The target was a GCN5-related N-acetyltransferase from Chthoniobacter.

Target sequence: MPSLARPVASLAIRSASEAEIPALRALAEKIWRESYVELLTPGQIDYMLAWMYAPETIARELREGVIWEIAWLDSEMIGFHSCTFEPEPRRLKLNKLYLLPEQQGLGFGQQLLERVHALAAERGAGAVWLQVNKQNARALRAYERAGYAVERSTVFDIGGGYVMDDFILTRAISLP

Starting nanobody, numbered sequentially along the chain: EVQLVESGGGLVQAGGSLRLSCVASGISLSGSPLAWYRQPPGNERDWVATINGENTNYADSVKGRFTVSRDNAKNTLYLQMNSLEPEDTATYYCWDYDRSIWGQGTLVTVSS

A model of the two together, with the target as the first chain:
């Protein structure tokens, strides 16, 4: 019998709580170790996870008004994003956007990006911008399809002997 | 308004010392990797030093002479420059990685 195409499941995307920080950290670690194995050394992954996803860092960011939202498929955490609203010029920085590798290519990344763009519009932000590693071809293609364009390049020494070689990407947001 | 403002530059004799400051307004520097860069006259901007949490790293040309530090309570990044050489003459810039912003720079001139 021929199989019928299944509709794309919808994610529930909602704010992270402080109680969820340990699970969020564990999810980030799993995603990073699976997704960056060909781009970053294990030492660099360790260094960046310790810096970016320390539970105390996430807790402080939540208290300071940084947006952290978790993507749920039924009762499973499958991804997350983090954004910071900038008041002048009014823009939203997309700090982090991640999905479990086994959940990629199923339309969920687009749902996360649509959520980010909706948050930007809600806050009156005229643009969303982000940093992405120049060698991350999959992410670059996804952002390009979502209407992002390269604004500039940057290279930054992040300490520990590691360097980030990024594009800055920007997308305009239509305001009501 | 978000900005970084460098200060402490000036004219100094070779072998002397200067301390540069970078004060942030509109943002907290805590949690972000921060760096000093410099642009010698007529040249490209070169990396000098990075501080990320308690980790520091330095360009070979300044190692042992320059020290990067931060004071989170004052929202300030510092660069202590000792044993200055004429080759250290440059405009010095601070950089905030998480926000991808530069300061406006402070000029250091080292005379022989």
């Amino acid at each position: 019998m021929p199989s019928l195409a299944r509709p794309v499941a919808s994610l529930a995307i909602r704010s992270a709580s402080e109680a969820e920080i340990p699970a969020l950290r564990a999810l980030a670690e799993k995603i990073w170790r699976e997704s960056y194995v060909e781009l970053l050394t294990p030492g660099q992954i360790d260094y960046m996870l310790a810096w970016m996803y320390a539970p105390e860092t996430i807790a402080r960011e939540l208290r300071e008004g940084v947006i952290w939202e978790i993507a749920w498929l039924d009762s499973e955490m499958i991804g997350f994003h983090s954004c910071t609203f900038e008041p002048e010029p009014r823009r939203l920085k997309l700090n982090k956007l991640y999905l479990l590798p086994e959940q990629q290519g199923l339309g969920f990344g687009q749902q996360l990006l649509e959520r980010v763009h909706a948050l930007a519009a809600e806050r009156g932000a005229g643009a969303v911008w982000l940093q992405v590693n120049k060698q991350n071809a999959r992410a670059l293609r996804a952002y390009e399809r979502a209407g992002y364009a390269v604004e500039r390049s940057t290279v930054f020494d992040i300490g520990g002997g590691y360097v980030m070689d990024d594009f800055i990407l920007t997308r305009a947001i239509s305001l009501p | 308004e978000v900005q970084l403002v460098e200060s402490g530059g000036g004219l100094v004799q070779a072998g002397g010392s200067l301390r540069l400051s970078c004060v942030a307004s509109g943002i907290s520097l805590s949690g972000s990797p921060l760096a000093w860069y410099r642009q010698p006259p007529g040249n490209e901007r070169d990396w000098v030093a990075t501080i990320n949490g308690e980790n520091t790293n330095y360009a070979d040309s300044v190692k042992g002479r320059f020290t990067v530090s931060r004071d989170n309570a004052k929202n300030t990044l510092y660069l202590q420059m000792n044993s200055l050489e004429p080759e250290d003459t440059a405009t010095y810039y601070c950089w905030d990685y998480d926000r991808s912003i530069w300061g406006q720079g402070t000029l250091v001139t080292v005379s022989s």

All structures and outcomes here came from computed predictions of the interface, not from measurements.

## Round 1

Together, L34I, N52V and R99G left predicted binding about level with the starting design, which remained the incumbent. In the binder's CDR2, Asn52 had hydrogen-bonded to target Tyr47 and the Ile158 backbone. Valine gave up both bonds but still lay against target Trp51. New bonds elsewhere, including those from binder Ser30 to target Arg60, may have compensated. Binder positions 34 and 99 stayed peripheral.

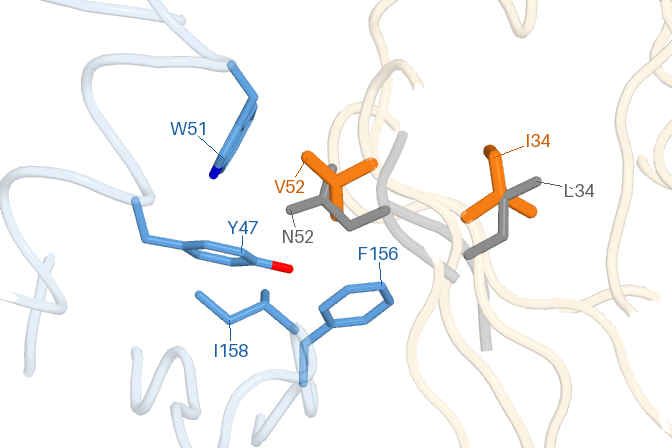
N52V and L34I near target Tyr47, Trp51, Phe156 and Ile158, with old side chains gray, new ones orange and target residues blue. Here and below, any dashes link polar atoms that lie close in one sampled model; the text follows the consensus of the predictions, so the two can differ.

## Round 2

The variant with P33L and R99W was predicted to bind more weakly than the incumbent. Pro33 in CDR1 had rested on target Trp51 and Phe156, while Arg99 in CDR3 only grazed target Trp129. The variant could not be placed reliably, so a cost from losing proline's rigid ring is only an inference.

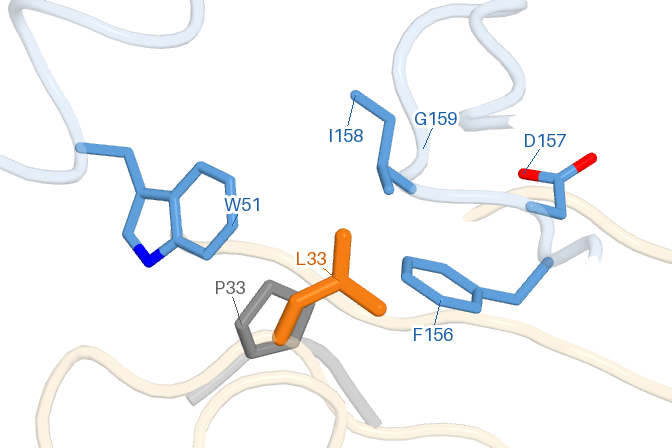
P33L beside target Trp51, Phe156 and Ile158.

## Round 3

N55R with S100D underperformed badly in silico. Asn55 in CDR2 had leaned on target Tyr47, and Ser100 in CDR3 had touched target Trp129 and hydrogen-bonded to Arg152. Aspartate might seem a natural partner for that arginine, but with both new charges present, no dependable binding mode emerged.

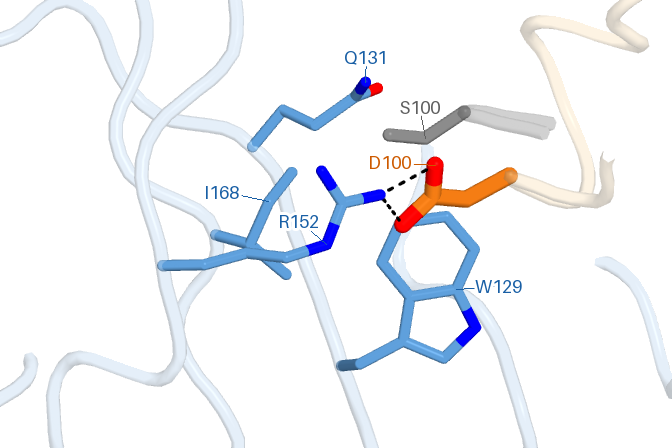
S100D with target Trp129, Gln131 and Arg152.

## Round 4

The replacements L34I, Y97F and R99P were computed to be unfavorable. In CDR3, Tyr97 had sat among target Trp51, Phe156, Ile158 and Met164 and hydrogen-bonded to Asp166. Phenylalanine lacks the hydroxyl for that bond, and proline may have constrained the loop, but the modelled complex was too uncertain to confirm either idea.

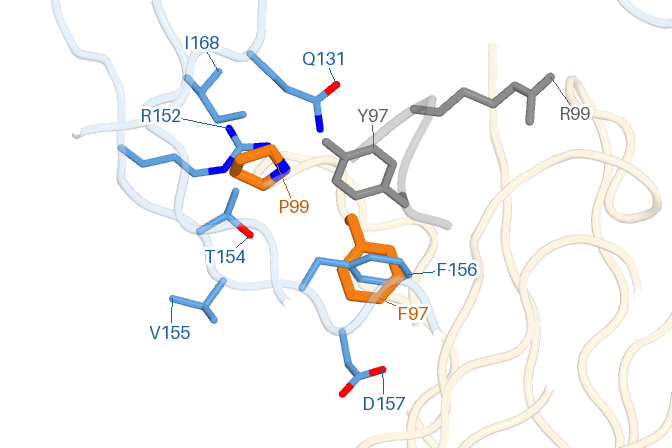
Y97F and R99P overlaid on the incumbent's pose, near target Gln131, Arg152 and Phe156.

## Round 5

With A35I and T50I, predicted binding was much weaker. Ala35 in CDR1 had contacted target Phe156, and Thr50 in CDR2 had hydrogen-bonded to both the backbone and side chain of target Asp157. Isoleucine adds bulk and has no hydroxyl, so it plausibly fit poorly along this strand, although the variant's placement was unresolved.

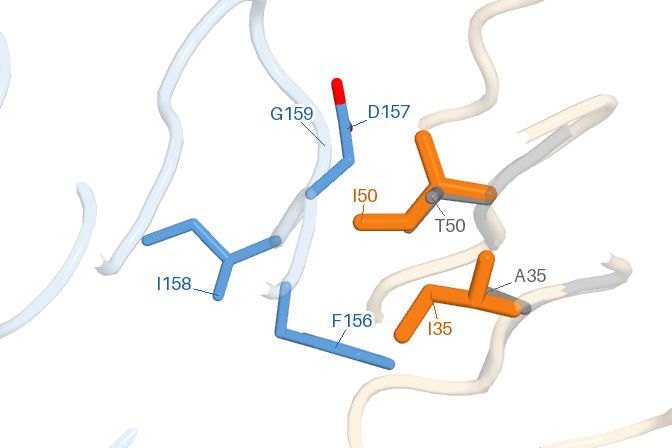
T50I and A35I overlaid on the incumbent's pose, along target Phe156 to Gly159.

## Round 6

P33Q plus D98N was computed to be strongly unfavorable. Glutamine put a flexible, polar side chain where binder Pro33 had met two aromatic rings of the target. Binder Asp98 had bonded to target Lys93 through its backbone, which asparagine could also do. Without a trustworthy structure, the cause remained open.

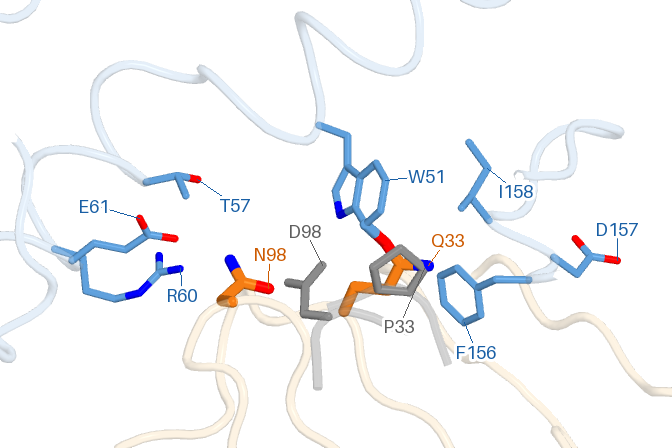
P33Q and D98N, shown with target Trp51, Arg60 and Phe156.

## Round 7

Two CDR2 replacements, N52F and N57H, underperformed the incumbent by a wide margin in silico. Phenylalanine could not reproduce the hydrogen bonds of binder Asn52 and may have been too large beside target Trp51. Binder Asn57 had only skimmed the target's glycine-rich stretch around Gly160. No credible pose was found.

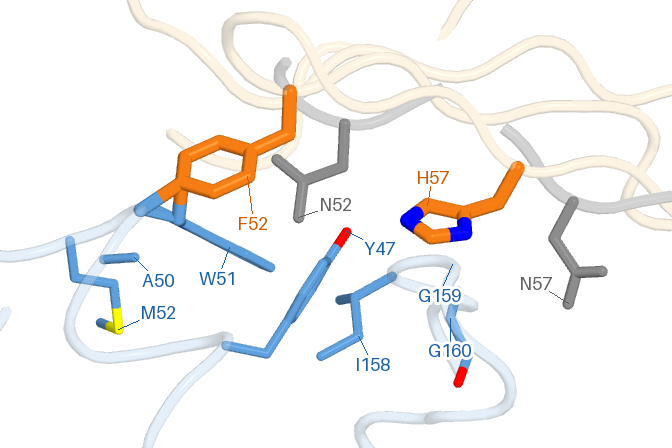
N52F and N57H near target Tyr47, Trp51 and Gly159.

## Round 8

The variant carrying P33Y, N55F and Y97N was predicted to bind more tightly and became the incumbent. The binder shifted on the target. Its Tyr33 kept proline's contacts with target Trp51 and Phe156 and also reached Gln131 and Met164. Binder Phe55 lay against both target Tyr47 and Trp51, where asparagine had met only Tyr47. The smaller binder Asn97 gave up much of tyrosine's packing and the bond to target Asp166, but still touched Phe156 and hydrogen-bonded to Gln131 and Thr154.

A ring from CDR1 seemed to take over part of the hydrophobic patch vacated by CDR3, though no single replacement could be credited.

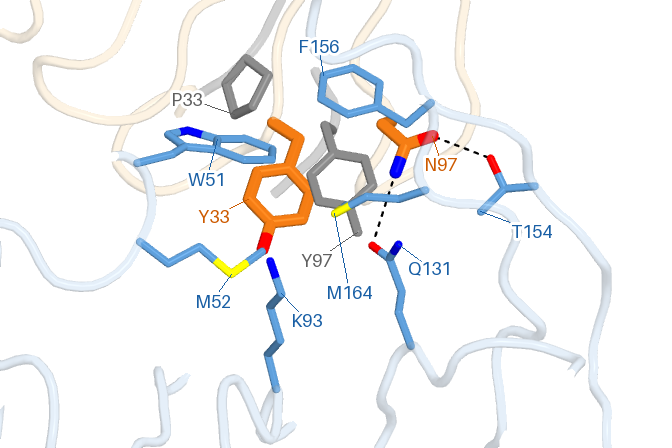
Y97N and P33Y among target Trp51, Gln131, Thr154, Phe156 and Met164.

## Round 9

Against the new incumbent, I27F, N57S and D98Y were computed to be highly unfavorable. In the shifted pose, binder Asp98 had formed a salt bridge with target Lys93, despite the like charge of nearby Glu86, and binder Asn57 had hydrogen-bonded to target Tyr47. Binder Ile27 had been marginal. Removing the charge and shortening the hydrogen-bonding side chain may both have hurt, but the variant had no reliable geometry to inspect.

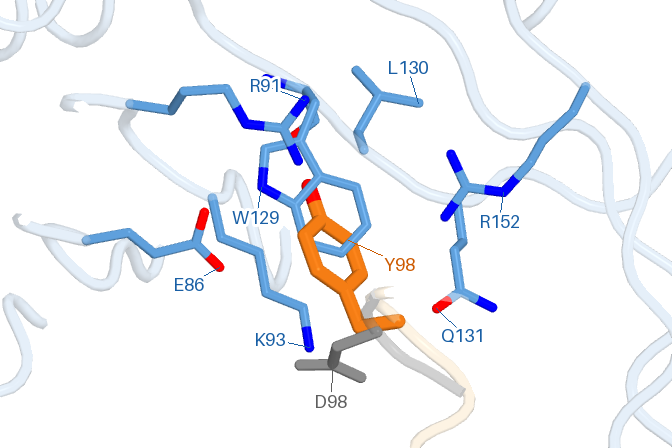
D98Y overlaid on the incumbent's pose, beside target Glu86, Lys93 and Trp129.

## Round 10

Y33T, N52V and N97Q made predicted binding far weaker. The complex was poorly defined, but threonine was probably too short to span the target patch that binder Tyr33 had covered. Glutamine's extra carbon could also have misplaced the amide that bonded to target Gln131 and Thr154. N52V had been tolerated in round 1, in different company.

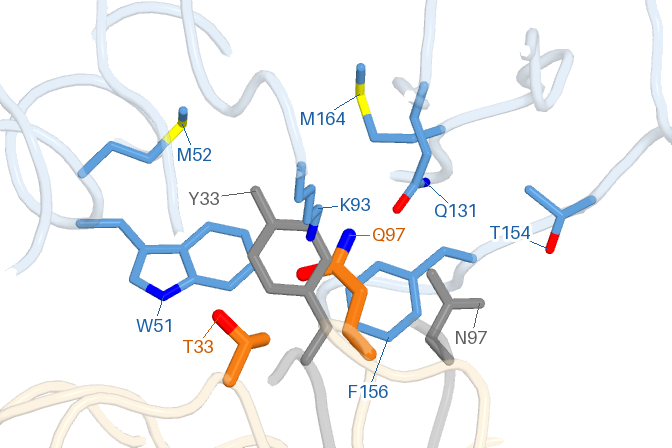
N97Q and Y33T with target Gln131, Thr154, Phe156 and Met164.

## Round 11

The combination of Y33F, F55W and N97T greatly underperformed in silico. Each change was chemically modest: the binder lost a hydroxyl at 33, gained a larger ring at 55 and traded an amide for a hydroxyl at 97. All three sites had touched the target, which suggests a need for precise fit, although no convincing pose showed which mattered.

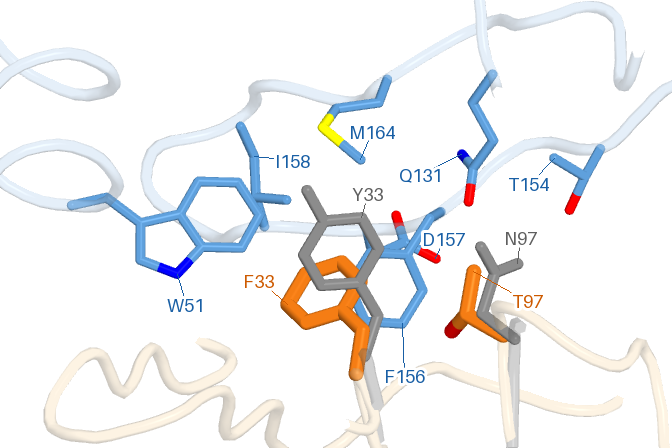
Y33F and N97T overlaid on the incumbent's pose, near target Trp51, Thr154 and Phe156.

## Round 12

With L34Y, F55V and D98I, the nanobody was predicted to bind much more weakly. Valine removed the ring that had met target Tyr47 and Trp51, and isoleucine removed the charge paired with target Lys93. Tyrosine added bulk at a site that had hardly reached target Phe156. Any of these could have contributed, as the variant's position was uncertain.

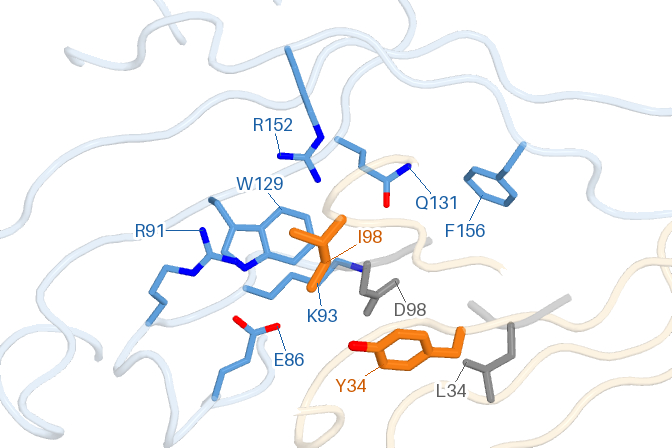
D98I and L34Y with target Lys93, Trp129 and Phe156.

## Round 13

G31F with R99H outperformed the incumbent in silico, and both were carried forward. Gly31 in CDR1 had merely brushed target Lys93, whereas phenylalanine settled against target Glu64, Val66 and Thr84. Binder Arg99 had formed a salt bridge with target Glu86, which histidine lost, while binder Asp98 gained packing against target Lys93. The newly covered surface probably outweighed the lost ion pair, though neither replacement was tested alone.

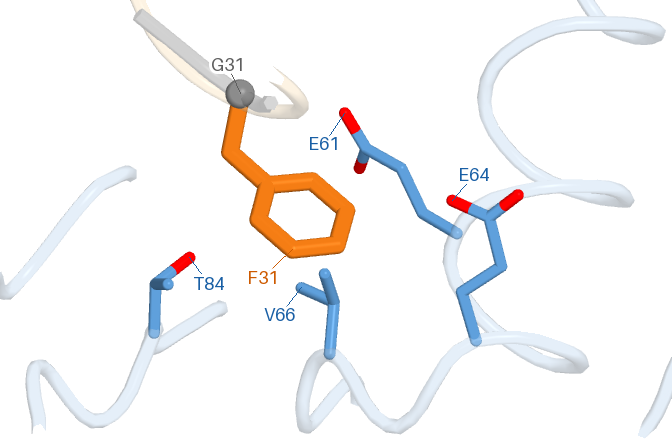
G31F beside target Glu64, Val66 and Thr84.

## Round 14

G26N, N52T and N97Y were computed to be very unfavorable. The restored binder Tyr97 packed broadly and regained its bond to target Asp166, but asparagine's bonds to target Gln131 and Thr154 disappeared, as did the one from binder Tyr37 to target Asp157. Contacts at binder positions 26 and 52 were unchanged. With Tyr33 already present, the binder may no longer have been well served by a second large ring on this patch.

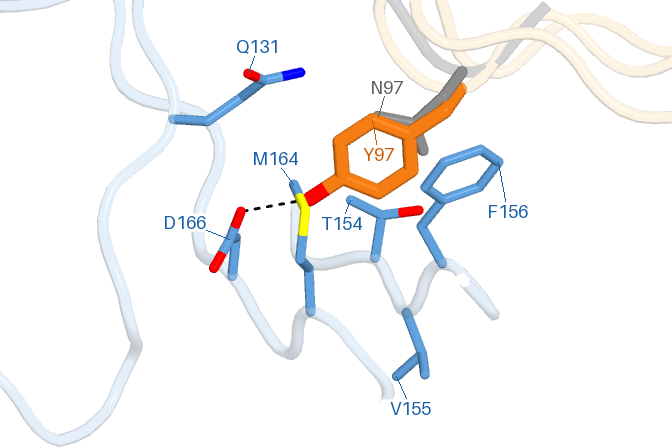
N97Y among target Gln131, Thr154, Phe156 and Asp166.

## Round 15

Predicted binding weakened sharply with Y33S, L34H and G53A. Binder Ser33 still reached target Phe156 but no longer Trp51 or Met164, consistent with a need for the tyrosine's reach. Binder Ala35, Tyr37 and Ser100 also lost interactions. A new contact between binder Ala53 and target Thr57 evidently did not compensate, and binder His34 stayed at the fringe.

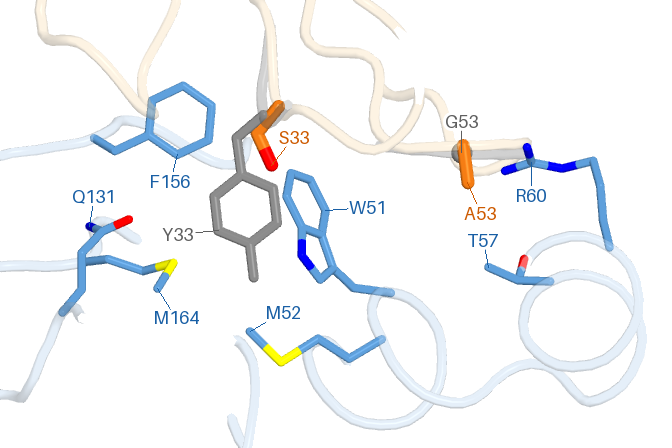
Y33S and G53A with target Trp51, Thr57, Phe156 and Met164.

## Round 16

The pair F55T and H99Q underperformed heavily in silico. Binder His99 had made only glancing contact with target Glu86 and Arg152, so the likelier cause was removing the Phe55 ring from its place against target Tyr47 and Trp51. That reading agrees with round 12, but again no dependable structure was obtained.

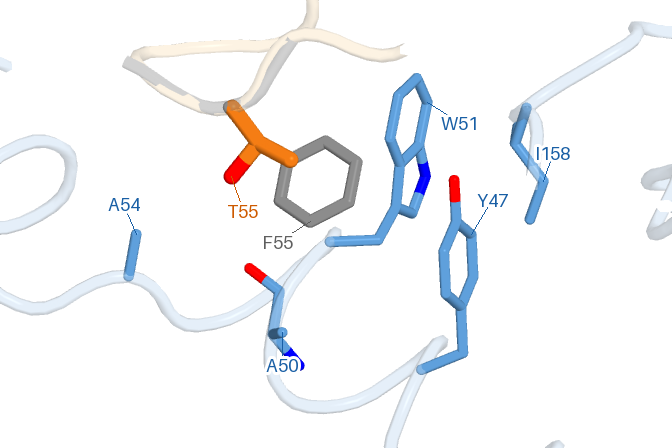
F55T overlaid on the incumbent's pose, next to target Tyr47 and Trp51.

## Round 17

With N52I and S100A, the design was predicted to bind far more tightly and became the incumbent. Binder Asn52 had been lying on target Trp51 without its original hydrogen bonds. Isoleucine bridged target Trp51 and Phe156, plausibly a better match for that nonpolar surface. Binder Ala100 lost serine's hydrogen bond to target Arg152 but stayed against it, and the backbone of binder Asn97 gained a bond to that arginine. Binder Trp47 also reached target Ile158, while binder Tyr33 left target Trp51. The gain belonged to the two replacements jointly.

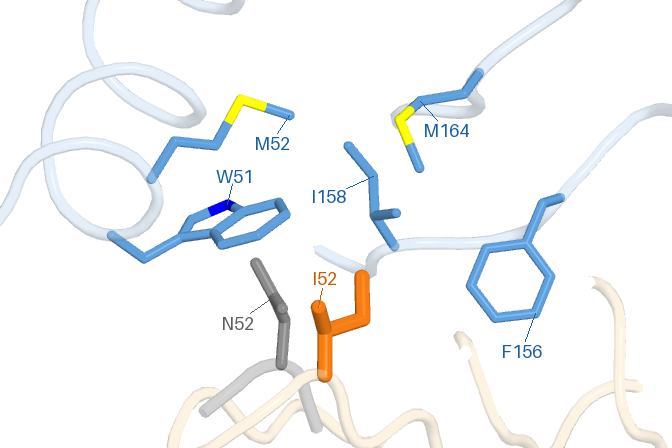
N52I among target Trp51, Phe156 and Ile158.

## Round 18

G26Y with I52L was computed to be strongly unfavorable. Leucine touched target Trp51 and Phe156 just as isoleucine had, and binder position 26 remained only faintly in contact with target Glu88. The contacts did not explain the drop.

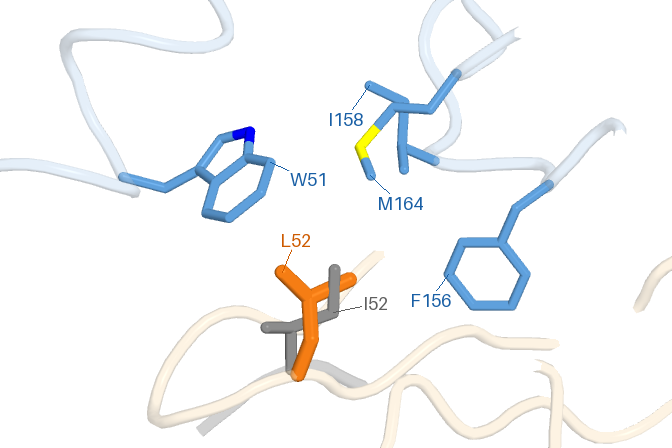
I52L near target Trp51, Phe156 and Met164.

## The design and its interface

The best design came from round 17 and far outperformed the start in silico, with a confidently predicted interface. It carried G31F, P33Y, N52I, N55F, Y97N, R99H and S100A.

Final sequence: EVQLVESGGGLVQAGGSLRLSCVASGISLSFSYLAWYRQPPGNERDWVATIIGEFTNYADSVKGRFTVSRDNAKNTLYLQMNSLEPEDTATYYCWDNDHAIWGQGTLVTVSS

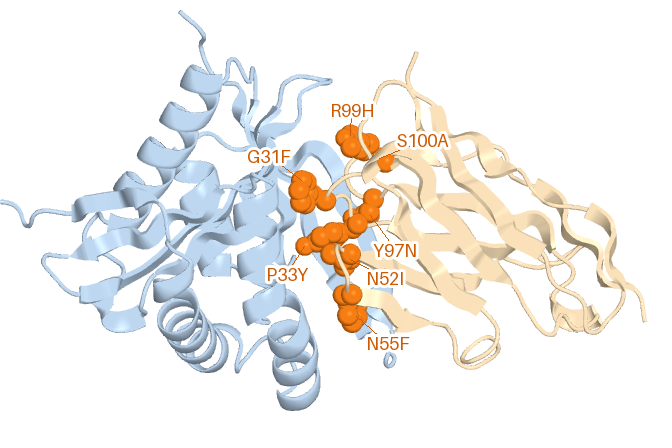
The whole final complex, with the target pale blue, the binder pale orange and side chains that differ from the start as orange spheres.

The predictions favored a binder that covered target Phe156, Trp51 and Tyr47 with well-fitted aromatic and nonpolar side chains. On the binder, that meant Tyr33, Ile52 and Phe55, supported by Trp95 and a small Ala35. Binder Phe31 extended the interface toward target Val66, and framework Trp47 lay along target Asp157 to Gly159.

Around this core, they favored specific polar partners: binder Tyr37 and Thr50 for target Asp157, binder Asn57 for target Tyr47, a compact binder Asn97 for target Thr154, and an acidic binder Asp98 for target Lys93.

Disfavored variants shrank binder Tyr33 or Phe55, enlarged Ala35 and Thr50, removed the charge at 98, or returned a large ring to 97 alongside Tyr33. Even variants with close substitutes, such as Phe33, Leu52 or Trp55, fared poorly. Because replacements always came in groups, each preference for a single position remains an inference.